The target is the Rap1a immunity protein domain-containing protein from Phenylobacterium, and the binder is a small helical protein of 77 residues. Structures and outcomes alike are computed, not measured: each effect on binding is predicted by scoring an interface that a model has generated.

Target sequence: MLWLMALTVVTALPPPVPTHPGFVDAAQLAAICSADGPEAEGPRALCLGYVTGAVDQLLARVPGRRPATVCPPADLTPKAAVDAVMRYARFAATGKGIGAADFVRFALERAYPCPVDRSRR

Starting binder sequence: MNLAEVSFLELREILKEDPEEALDFYKEHVEGQEAGPELRAKAKRIIEKYEENPDEEVTDEDVDTVFFVFKAFARPQ

Backbone model:
Amino acid sequence: MLWLMALTVVTALPPPVPTHPGFVDAAQLAAICSADGPEAEGPRALCLGYVTGAVDQLLARVPGRRPATVCPPADLTPKAAVDAVMRYARFAATGKGIGAADFVRFALERAYPCPVDRSRR
Amino acid sequence: MNLAEVSFLELREILKEDPEEALDFYKEHVEGQEAGPELRAKAKRIIEKYEENPDEEVTDEDVDTVFFVFKAFARPQ
Repeated sequence: MLWLMALTVVTALPPPVPTHPGFVDAAQLAAICSADGPEAEGPRALCLGYVTGAVDQLLARVPGRRPATVCPPADLTPKAAVDAVMRYARFAATGKGIGAADFVRFALERAYPCPVDRSRR
Repeated sequence: MNLAEVSFLELREILKEDPEEALDFYKEHVEGQEAGPELRAKAKRIIEKYEENPDEEVTDEDVDTVFFVFKAFARPQ
């Protein structure tokens, strides 16, 4: 009987949930968005598509979703969003392990913060 | 106070008026992280500069560096 109790004590903790690192990191996004010269049309289109998609996800209203952290004006343009991201491009090369979606969020939180309840409680 | 959640302008004010608070937050929540050691060290040097030199004018470039480091590397509360 005591051996059955010992077997249950050996049960390991649940394994951590595997996580996908995301398809694009901050360095890749910054490089794509920084493309210049005659061949920049493709990379610039990719930059615009990625940034607008990430911003749309940030702004989506889904029941049970945590409060918004980015509060842009109603007339936010795709160009303004990319410009906000590009202000932070200099940090992207040192941001190994930072996904591009997080990088977009940090940049937009800098540019378009939400009003904050100043009460501590 | 969670300095990873304050606005840019609030962080600028903290670096100007109370850089010791920013240094305390860095030491408790940012120091010892594995990612971004060079950028984290730069942010620490910036905060220490304002702590050691109260007359130093706070630049937006310095605030952006500290702001990014706190956002990207501070441990969750």

The site poses a mixed chemical problem. Its center is greasy and aromatic, with the target's Tyr88, Phe91, Phe103 and Phe106 lying near Ala92 and Ile98. Around this center sit positive charges, Arg87, Arg90, Arg110 and Lys96, with Glu109 as a lone negative group. A binder must therefore bury hydrophobic surface while giving the arginines suitable partners.

The starting binder answers mainly with helix 4. Its Phe68 sits among the target's aromatic residues, and Phe67 lies against the target's Tyr88 and Arg110. Asp64 pairs with the target's Arg90 and Arg110 and hydrogen-bonds to Tyr88, while Lys71 pairs with Glu109. Thr65 and Ala72 add smaller contacts, as do Phe8 from helix 1 and Leu39 from helix 3. In each mutant below, replacements are made in the parent sequence, meaning the best design so far.

## Gly36 to Asn, Asp64 to Val

Gly36 to Asn, in a loop, and Asp64 to Val, in helix 4, are together predicted to make the binder hold the target far worse. The parent sequence stays as it was. Gly36 only grazes the target's Thr94, but Asp64 forms salt bridges with Arg90 and Arg110 and a hydrogen bond to Tyr88. The mutant yields no dependable model, so its new contacts are unknown. A likely reason is that valine, being uncharged, cannot pair with the arginines.

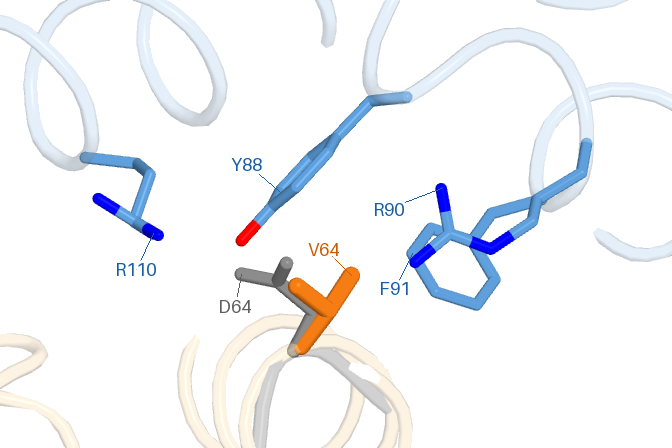
Asp64 to Val, laid onto the earlier design's pose, with the old side chain in gray, the new one in orange and the target's Tyr88, Arg90, Phe91 and Arg110 in blue. Throughout, dashed lines are the polar contacts of just the one model drawn; only those that persist from model to model count as bonds in the text.

## Phe67 to Asp, Ala72 to Trp

Relative to the parent sequence, Phe67 to Asp and Ala72 to Trp, both in helix 4, are predicted to weaken the association with the target greatly. Neither is kept. Phe67 packs against the target's Tyr88 and Arg110, and the small Ala72 touches Ile98. No trustworthy pose emerges for the mutant. Aspartate could attract Arg110 but offers little greasy surface to Tyr88, which may contribute; the bulk of tryptophan cannot be judged separately.

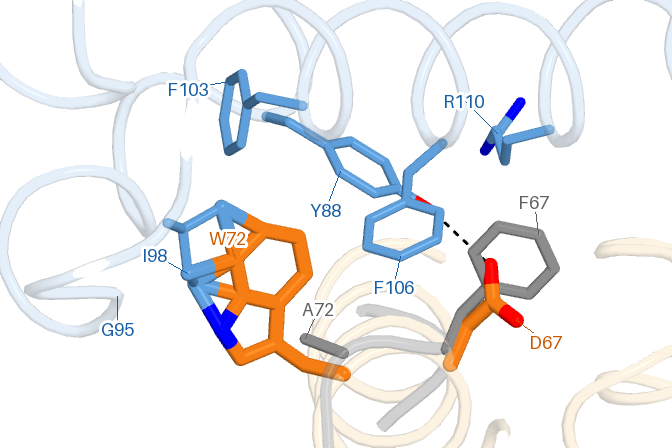
Phe67 to Asp and Ala72 to Trp, shown with the target's Tyr88, Gly95, Ile98, Phe103, Phe106 and Arg110.

## Phe67 to Ala, Lys71 to Glu, Ala72 to Glu

Under Phe67 to Ala, Lys71 to Glu and Ala72 to Glu, all in helix 4, predicted binding to the target is far worse, and the parent sequence is retained. Lys71 originally packs on the target's Phe106 and forms a salt bridge with Glu109. Alanine removes most of the bulk at 67, and glutamate at 72 puts charge where alanine met Ile98. The model is too uncertain to show what replaces these contacts, but Glu71 would probably repel Glu109.

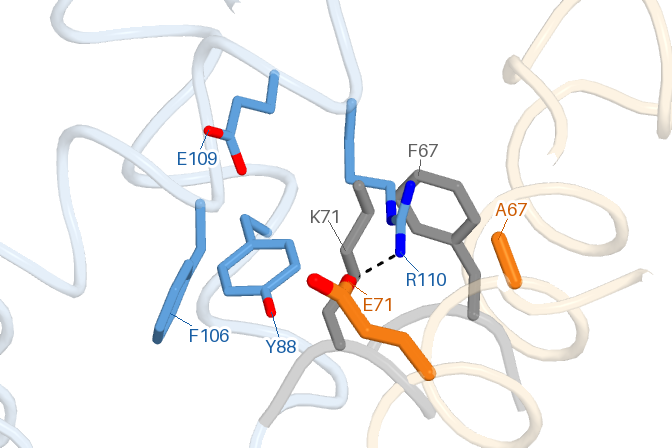
Phe67 to Ala and Lys71 to Glu, shown with the target's Tyr88, Phe106, Glu109 and Arg110.

## Gly36 to Tyr, Phe68 to Ile

So, the mutant with Gly36 to Tyr in the loop and Phe68 to Ile in helix 4, versus the parent sequence: the mutant is predicted to bind more weakly, by a plain rather than a large margin. It is set aside. Tyr36 actually gains contacts, packing on the target's Gly95 and Lys96 and hydrogen-bonding to the backbone of Lys96 and Gly97. Ile68 still meets Tyr88, Phe91 and Phe106 but loses Ile98 and Phe103. The smaller, non-aromatic side chain probably fills the greasy center less well.

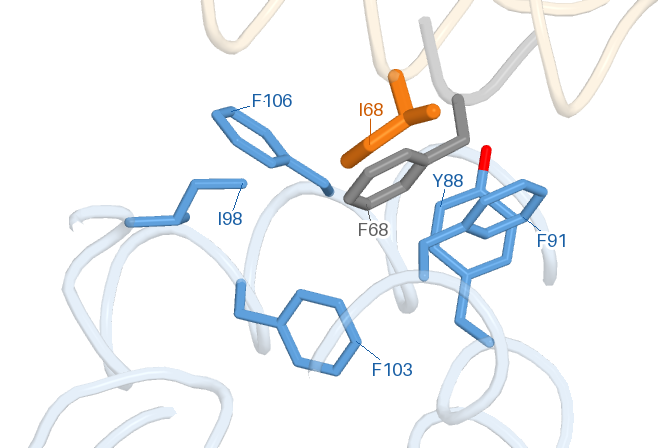
Phe68 to Ile, shown with the target's Tyr88, Phe91, Ile98, Phe103 and Phe106.

## Glu61 to Gln, Lys71 to Phe

Grafting Glu61 to Gln and Lys71 to Phe onto helix 4 of the parent sequence is predicted to loosen its grip on the target severely. The parent sequence goes forward unchanged. Glu61 makes only slight contact with the target's Arg90, whereas Lys71 pairs with Glu109 and lies on Phe106. The mutant's pose is unreliable. Phenylalanine might suit Phe106, but it cannot answer the charge of Glu109, a plausible part of the loss.

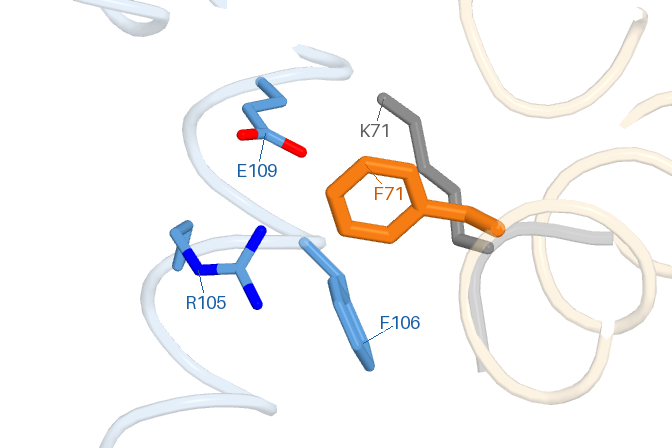
Lys71 to Phe, laid onto the earlier design's pose, with the target's Arg105, Phe106 and Glu109.

## Pro37 to Lys, Asp60 to Glu

With Pro37 to Lys in helix 3 and Asp60 to Glu in helix 4, predicted binding improves over the parent sequence, and both replacements are carried forward. Neither original residue has a lasting contact with the target, and Lys37 makes none either. Glu60, however, forms a salt bridge with the target's Arg110. Glutamate keeps aspartate's negative charge on a longer side chain, which may let it reach the arginine. What Lys37 contributes is not shown by the contacts.

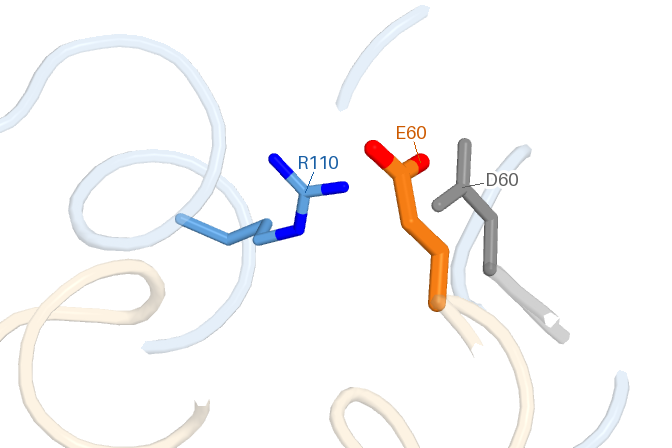
Asp60 to Glu, shown with the target's Arg110.

## Phe8 to Gln, Phe68 to Leu

Phe8 to Gln in helix 1 and Phe68 to Leu in helix 4 are predicted to make the binder hold the target far worse, so neither is adopted. Phe8 packs on the target's Arg110; Phe68 fills the center between Tyr88, Phe91, Ile98, Phe103 and Phe106. The mutant's placement cannot be trusted. Leucine remains greasy but has no aromatic ring, and this may cost contact with the target's aromatic cluster.

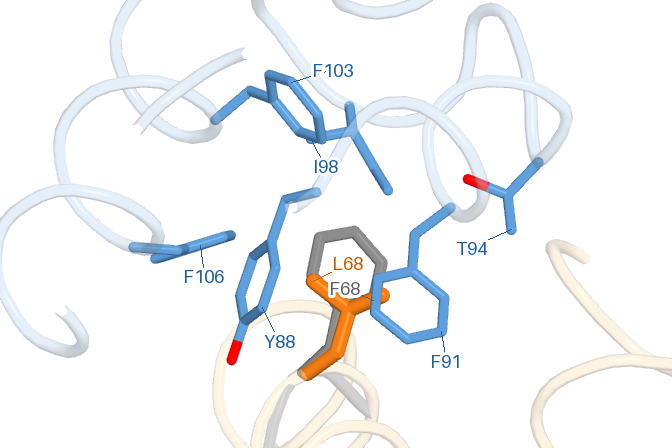
Phe68 to Leu, laid onto the earlier design's pose, with the target's Tyr88, Phe91, Thr94, Ile98, Phe103 and Phe106.

## Glu61 to Asp, Asp64 to Asn

Relative to the parent sequence, Glu61 to Asp and Asp64 to Asn, both in helix 4, are predicted to weaken the association with the target by a large margin. The parent sequence stands. Asp64 is the residue that joins the target's Arg90, Arg110 and Tyr88, while Glu61 only skims Arg90. No firm pose is available. Asparagine resembles aspartate in size but is neutral, so lost charge pairing is the likeliest explanation.

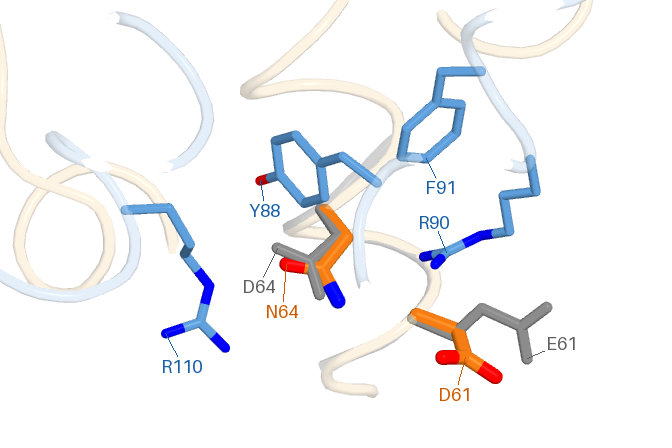
Glu61 to Asp and Asp64 to Asn, laid onto the earlier design's pose, with the target's Tyr88, Arg90, Phe91 and Arg110.

## Gly36 to Asn, Ala41 to Glu, Thr65 to Arg

Under Gly36 to Asn in the loop, Ala41 to Glu in helix 3 and Thr65 to Arg in helix 4, predicted binding to the target is better, and all three join the parent sequence. Gly36 has no steady contact here; Asn36 packs on the target's Lys96 and its side chain hydrogen-bonds to that residue's backbone. Arg65 still packs on Phe91, as Thr65 does, and Glu41 touches nothing on the target. Nearby, Glu61 takes over the salt bridge to Arg90 from Asp64, and Phe68 reaches Ala92. Asparagine's polar side chain may help, though the three replacements are not separated.

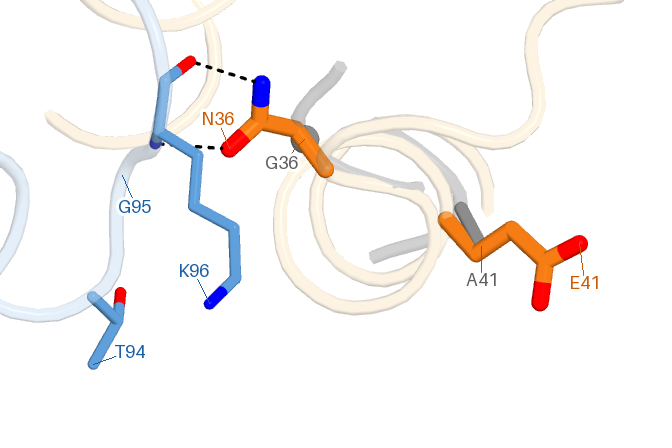
Gly36 to Asn and Ala41 to Glu, shown with the target's Thr94, Gly95 and Lys96.

## Phe8 to Trp, Asn36 to Tyr

So, the mutant with Phe8 to Trp in helix 1 and Asn36 to Tyr in the loop, versus the parent sequence: the mutant is predicted to bind far more weakly and is not kept. Phe8 packs on the target's Arg110, and Asn36 holds Lys96. The model gives no clear view of either new side chain. Both are larger than those they replace, so crowding is possible, but the contacts cannot confirm it.

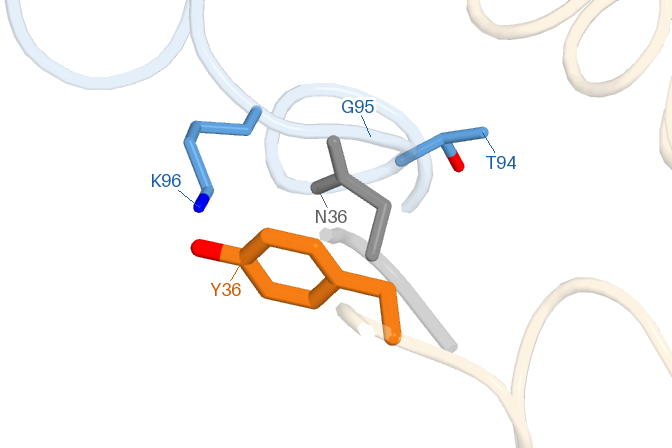
Asn36 to Tyr, shown with the target's Thr94, Gly95 and Lys96.

## Asn36 to Tyr, Phe68 to Gly, Ala72 to Phe

Grafting Asn36 to Tyr in the loop, with Phe68 to Gly and Ala72 to Phe in helix 4, onto the parent sequence is predicted to loosen its grip on the target greatly. All three are dropped. Phe68 contacts the target's Tyr88, Phe91, Ala92, Ile98 and Phe106, and Ala72 meets Ile98. The mutant's arrangement is unresolved. Glycine has no side chain to fill the center, and Phe72, one position along from Ile98's other neighbor Phe73, evidently does not make up for it.

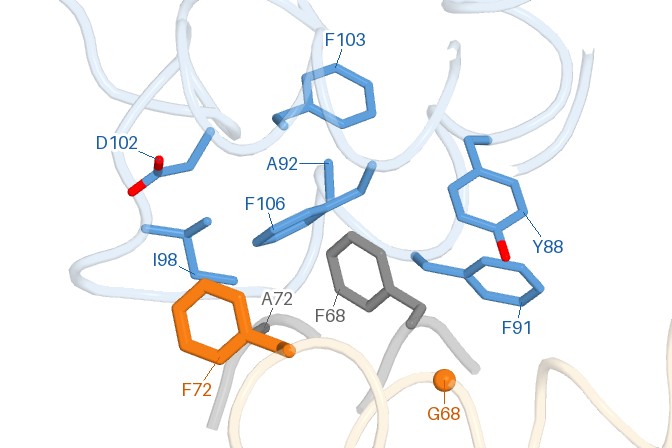
Phe68 to Gly and Ala72 to Phe, laid onto the earlier design's pose, with the target's Tyr88, Phe91, Ala92, Ile98, Asp102, Phe103 and Phe106.

## Leu39 to Tyr, Arg65 to Gly

With Leu39 to Tyr in helix 3 and Arg65 to Gly in helix 4, predicted binding deteriorates sharply versus the parent sequence, which is retained. Leu39 merely skims the target's Phe91, Thr94 and Gly95, and Tyr39 does little more at Phe91 and Ala93. Gly65 loses the packing on Phe91, presumably because it has no side chain. Elsewhere, Glu61 loses Arg90 and Asp64 loses Tyr88, while Leu9 and Glu10 gain contacts with the target's Pro113 and Val116.

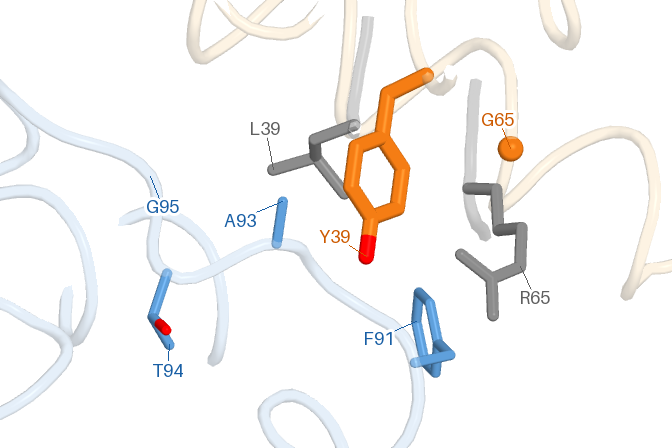
Leu39 to Tyr and Arg65 to Gly, shown with the target's Phe91, Ala93, Thr94 and Gly95.

## Glu61 to Asp, Phe67 to Ile

Glu61 to Asp and Phe67 to Ile, both in helix 4, are predicted to make the binder hold the target far worse, and they are not carried forward. Asp61 keeps the salt bridge to the target's Arg90. Ile67, by contrast, only brushes Tyr88 and no longer packs on Arg110, perhaps because it lacks a broad aromatic ring. Asp64 also shifts, gaining a salt bridge to Arg90 but losing Tyr88, and Asn36 no longer packs on Lys96.

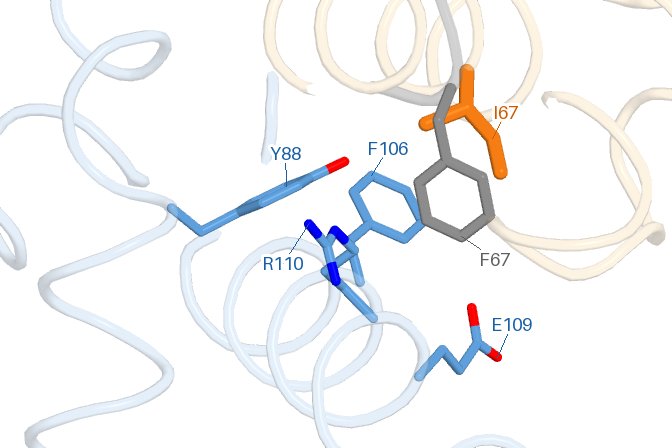
Phe67 to Ile, shown with the target's Tyr88, Phe106, Glu109 and Arg110.

## Glu21 to Lys, Glu51 to Ile

Relative to the parent sequence, Glu21 to Lys in helix 2 and Glu51 to Ile in helix 3 are predicted to strengthen the association with the target, and both are carried forward. Neither position touches the target before or after. The one contact gained is elsewhere: Asp64 now forms a salt bridge with the target's Arg87. How such distant replacements lead to this is not explained by the contacts.

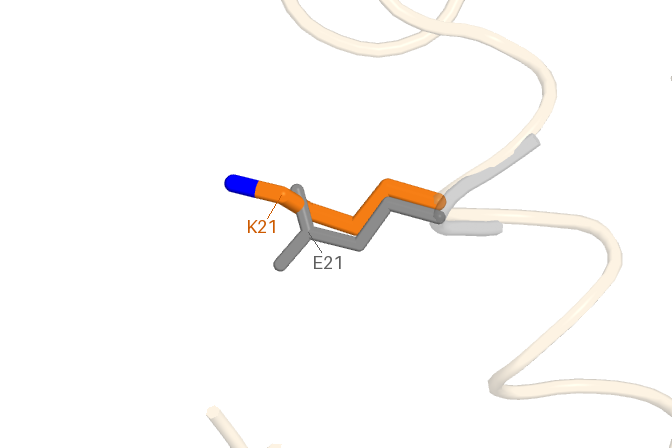
Glu21 to Lys, with no target residue close enough to be drawn.

## Glu61 to Asn, Ala74 to Gly

Under Glu61 to Asn in helix 4 and Ala74 to Gly in a loop, predicted binding to the target is far worse, and the parent sequence remains. Asn61 exchanges the salt bridge with the target's Arg90 for a hydrogen bond. Being neutral, it probably offers a weaker partner to a positive arginine. Position 74 has no steady contact either way. Phe68 loses Ala92, while Asn36 gains packing on Gly95.

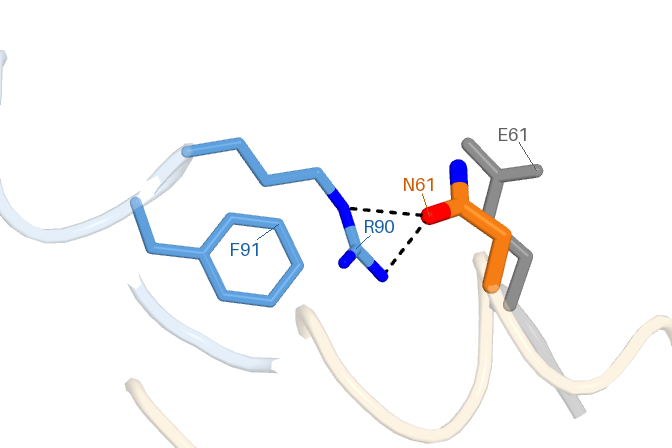
Glu61 to Asn, shown with the target's Arg90 and Phe91.

## Phe8 to Pro, Asp64 to Glu, Arg65 to Ser

So, the mutant with Phe8 to Pro in helix 1, and Asp64 to Glu and Arg65 to Ser in helix 4, versus the parent sequence: the mutant is predicted to bind far more weakly. None of the three is kept. Asp64 pairs with the target's Arg87 and Arg110 and meets Tyr88; Arg65 packs on Phe91 despite lying near the like-charged Arg90. The mutant has no reliable pose. Glu64 preserves the charge, so charge alone does not explain the loss; proline, which tends to disrupt helices, may contribute.

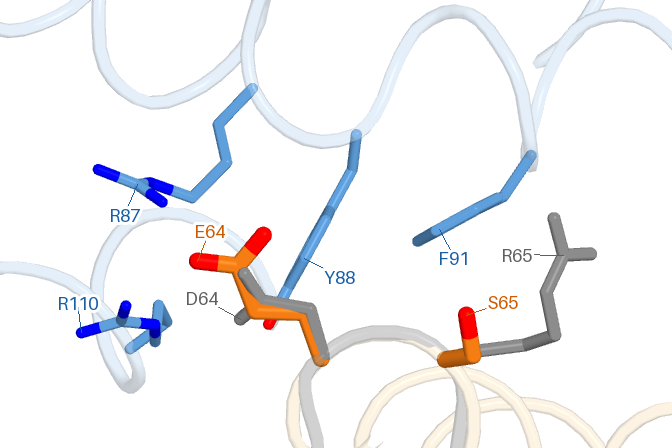
Asp64 to Glu and Arg65 to Ser, laid onto the earlier design's pose, with the target's Arg87, Tyr88, Phe91 and Arg110.

## His29 to Tyr, Glu61 to Asn

Grafting His29 to Tyr in helix 2 and Glu61 to Asn in helix 4 onto the parent sequence is predicted to loosen its grip on the target greatly, so neither is adopted. Position 29 stays clear of the target. Asn61 again has a hydrogen bond to the target's Arg90 in place of a salt bridge, consistent with a cost for losing the negative charge. Asp64 also loses Arg87, and Phe68 loses Ala92.

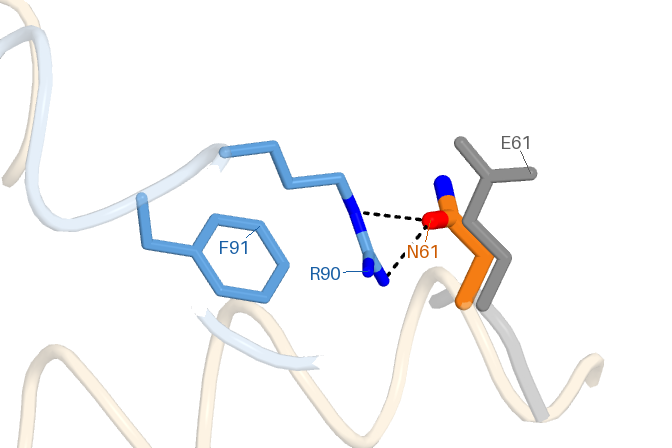
Glu61 to Asn, in the mutant that also carries His29 to Tyr, shown with the target's Arg90 and Phe91.

## Glu5 to Tyr, Phe67 to Asp, Phe73 to Met

With Glu5 to Tyr in a loop, and Phe67 to Asp and Phe73 to Met in helix 4, predicted binding deteriorates greatly versus the parent sequence, which is left unchanged. Asp67 loses its steady contact with the target's Tyr88 and Arg110, probably because it is small and polar where a large greasy ring sat. Met73 only grazes Ile98, and Tyr5 touches nothing. Glu61 loses Arg90, and Asp64 loses Arg87 and its hydrogen bond to Tyr88, though it packs on Arg110.

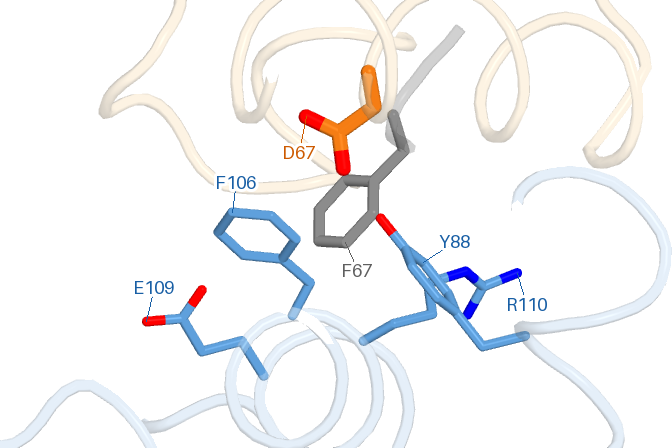
Phe67 to Asp, shown with the target's Tyr88, Phe106, Glu109 and Arg110.

## The best design and what the site wants

The overall best is the parent sequence that has carried Glu21 to Lys and Glu51 to Ile since they were introduced, along with Gly36 to Asn, Pro37 to Lys, Ala41 to Glu, Asp60 to Glu and Thr65 to Arg. It is predicted to bind far better than the starting design.

Final binder sequence: MNLAEVSFLELREILKEDPEKALDFYKEHVEGQEANKELREKAKRIIEKYIENPDEEVTEEDVDRVFFVFKAFARPQ

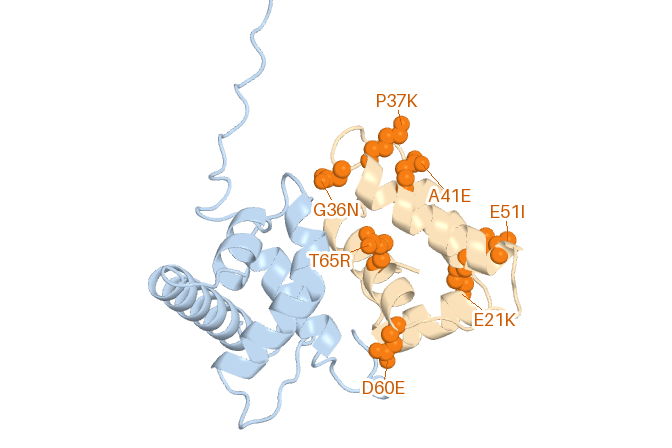
The whole final complex, with the target in pale blue, the binder in pale orange and the side chains that differ from the start as orange spheres.

The predictions favor a binder whose helix 4 carries both greasy and charged groups. Phe68 belongs at the aromatic center: isoleucine, leucine and glycine all accompany losses there. Phe67 beside the target's Tyr88 and Arg110 likewise seems to need its large ring, since aspartate, alanine and isoleucine all fare poorly. Phe8 is best left alone, and small Ala72 is favored over tryptophan, phenylalanine or glutamate.

Toward the target's arginines, the predictions favor acids: Glu60 at Arg110, Glu61 at Arg90, and Asp64 at Arg87 and Arg110. Position 64 appears exacting, because even glutamate appears in a losing mutant. Lys71 suits the target's Glu109, where neither glutamate nor phenylalanine succeeds. Arg65 is favored over glycine or serine for its packing on Phe91, and Asn36 over tyrosine for holding Lys96.

What to avoid, then, is shrinking the central aromatics, neutralizing the acids that face arginine, or reversing the charge at Lys71. Because every mutant combines replacements, these remain patterns rather than isolated effects, and the benefit seen with the distant changes at 21 and 51 remains unexplained.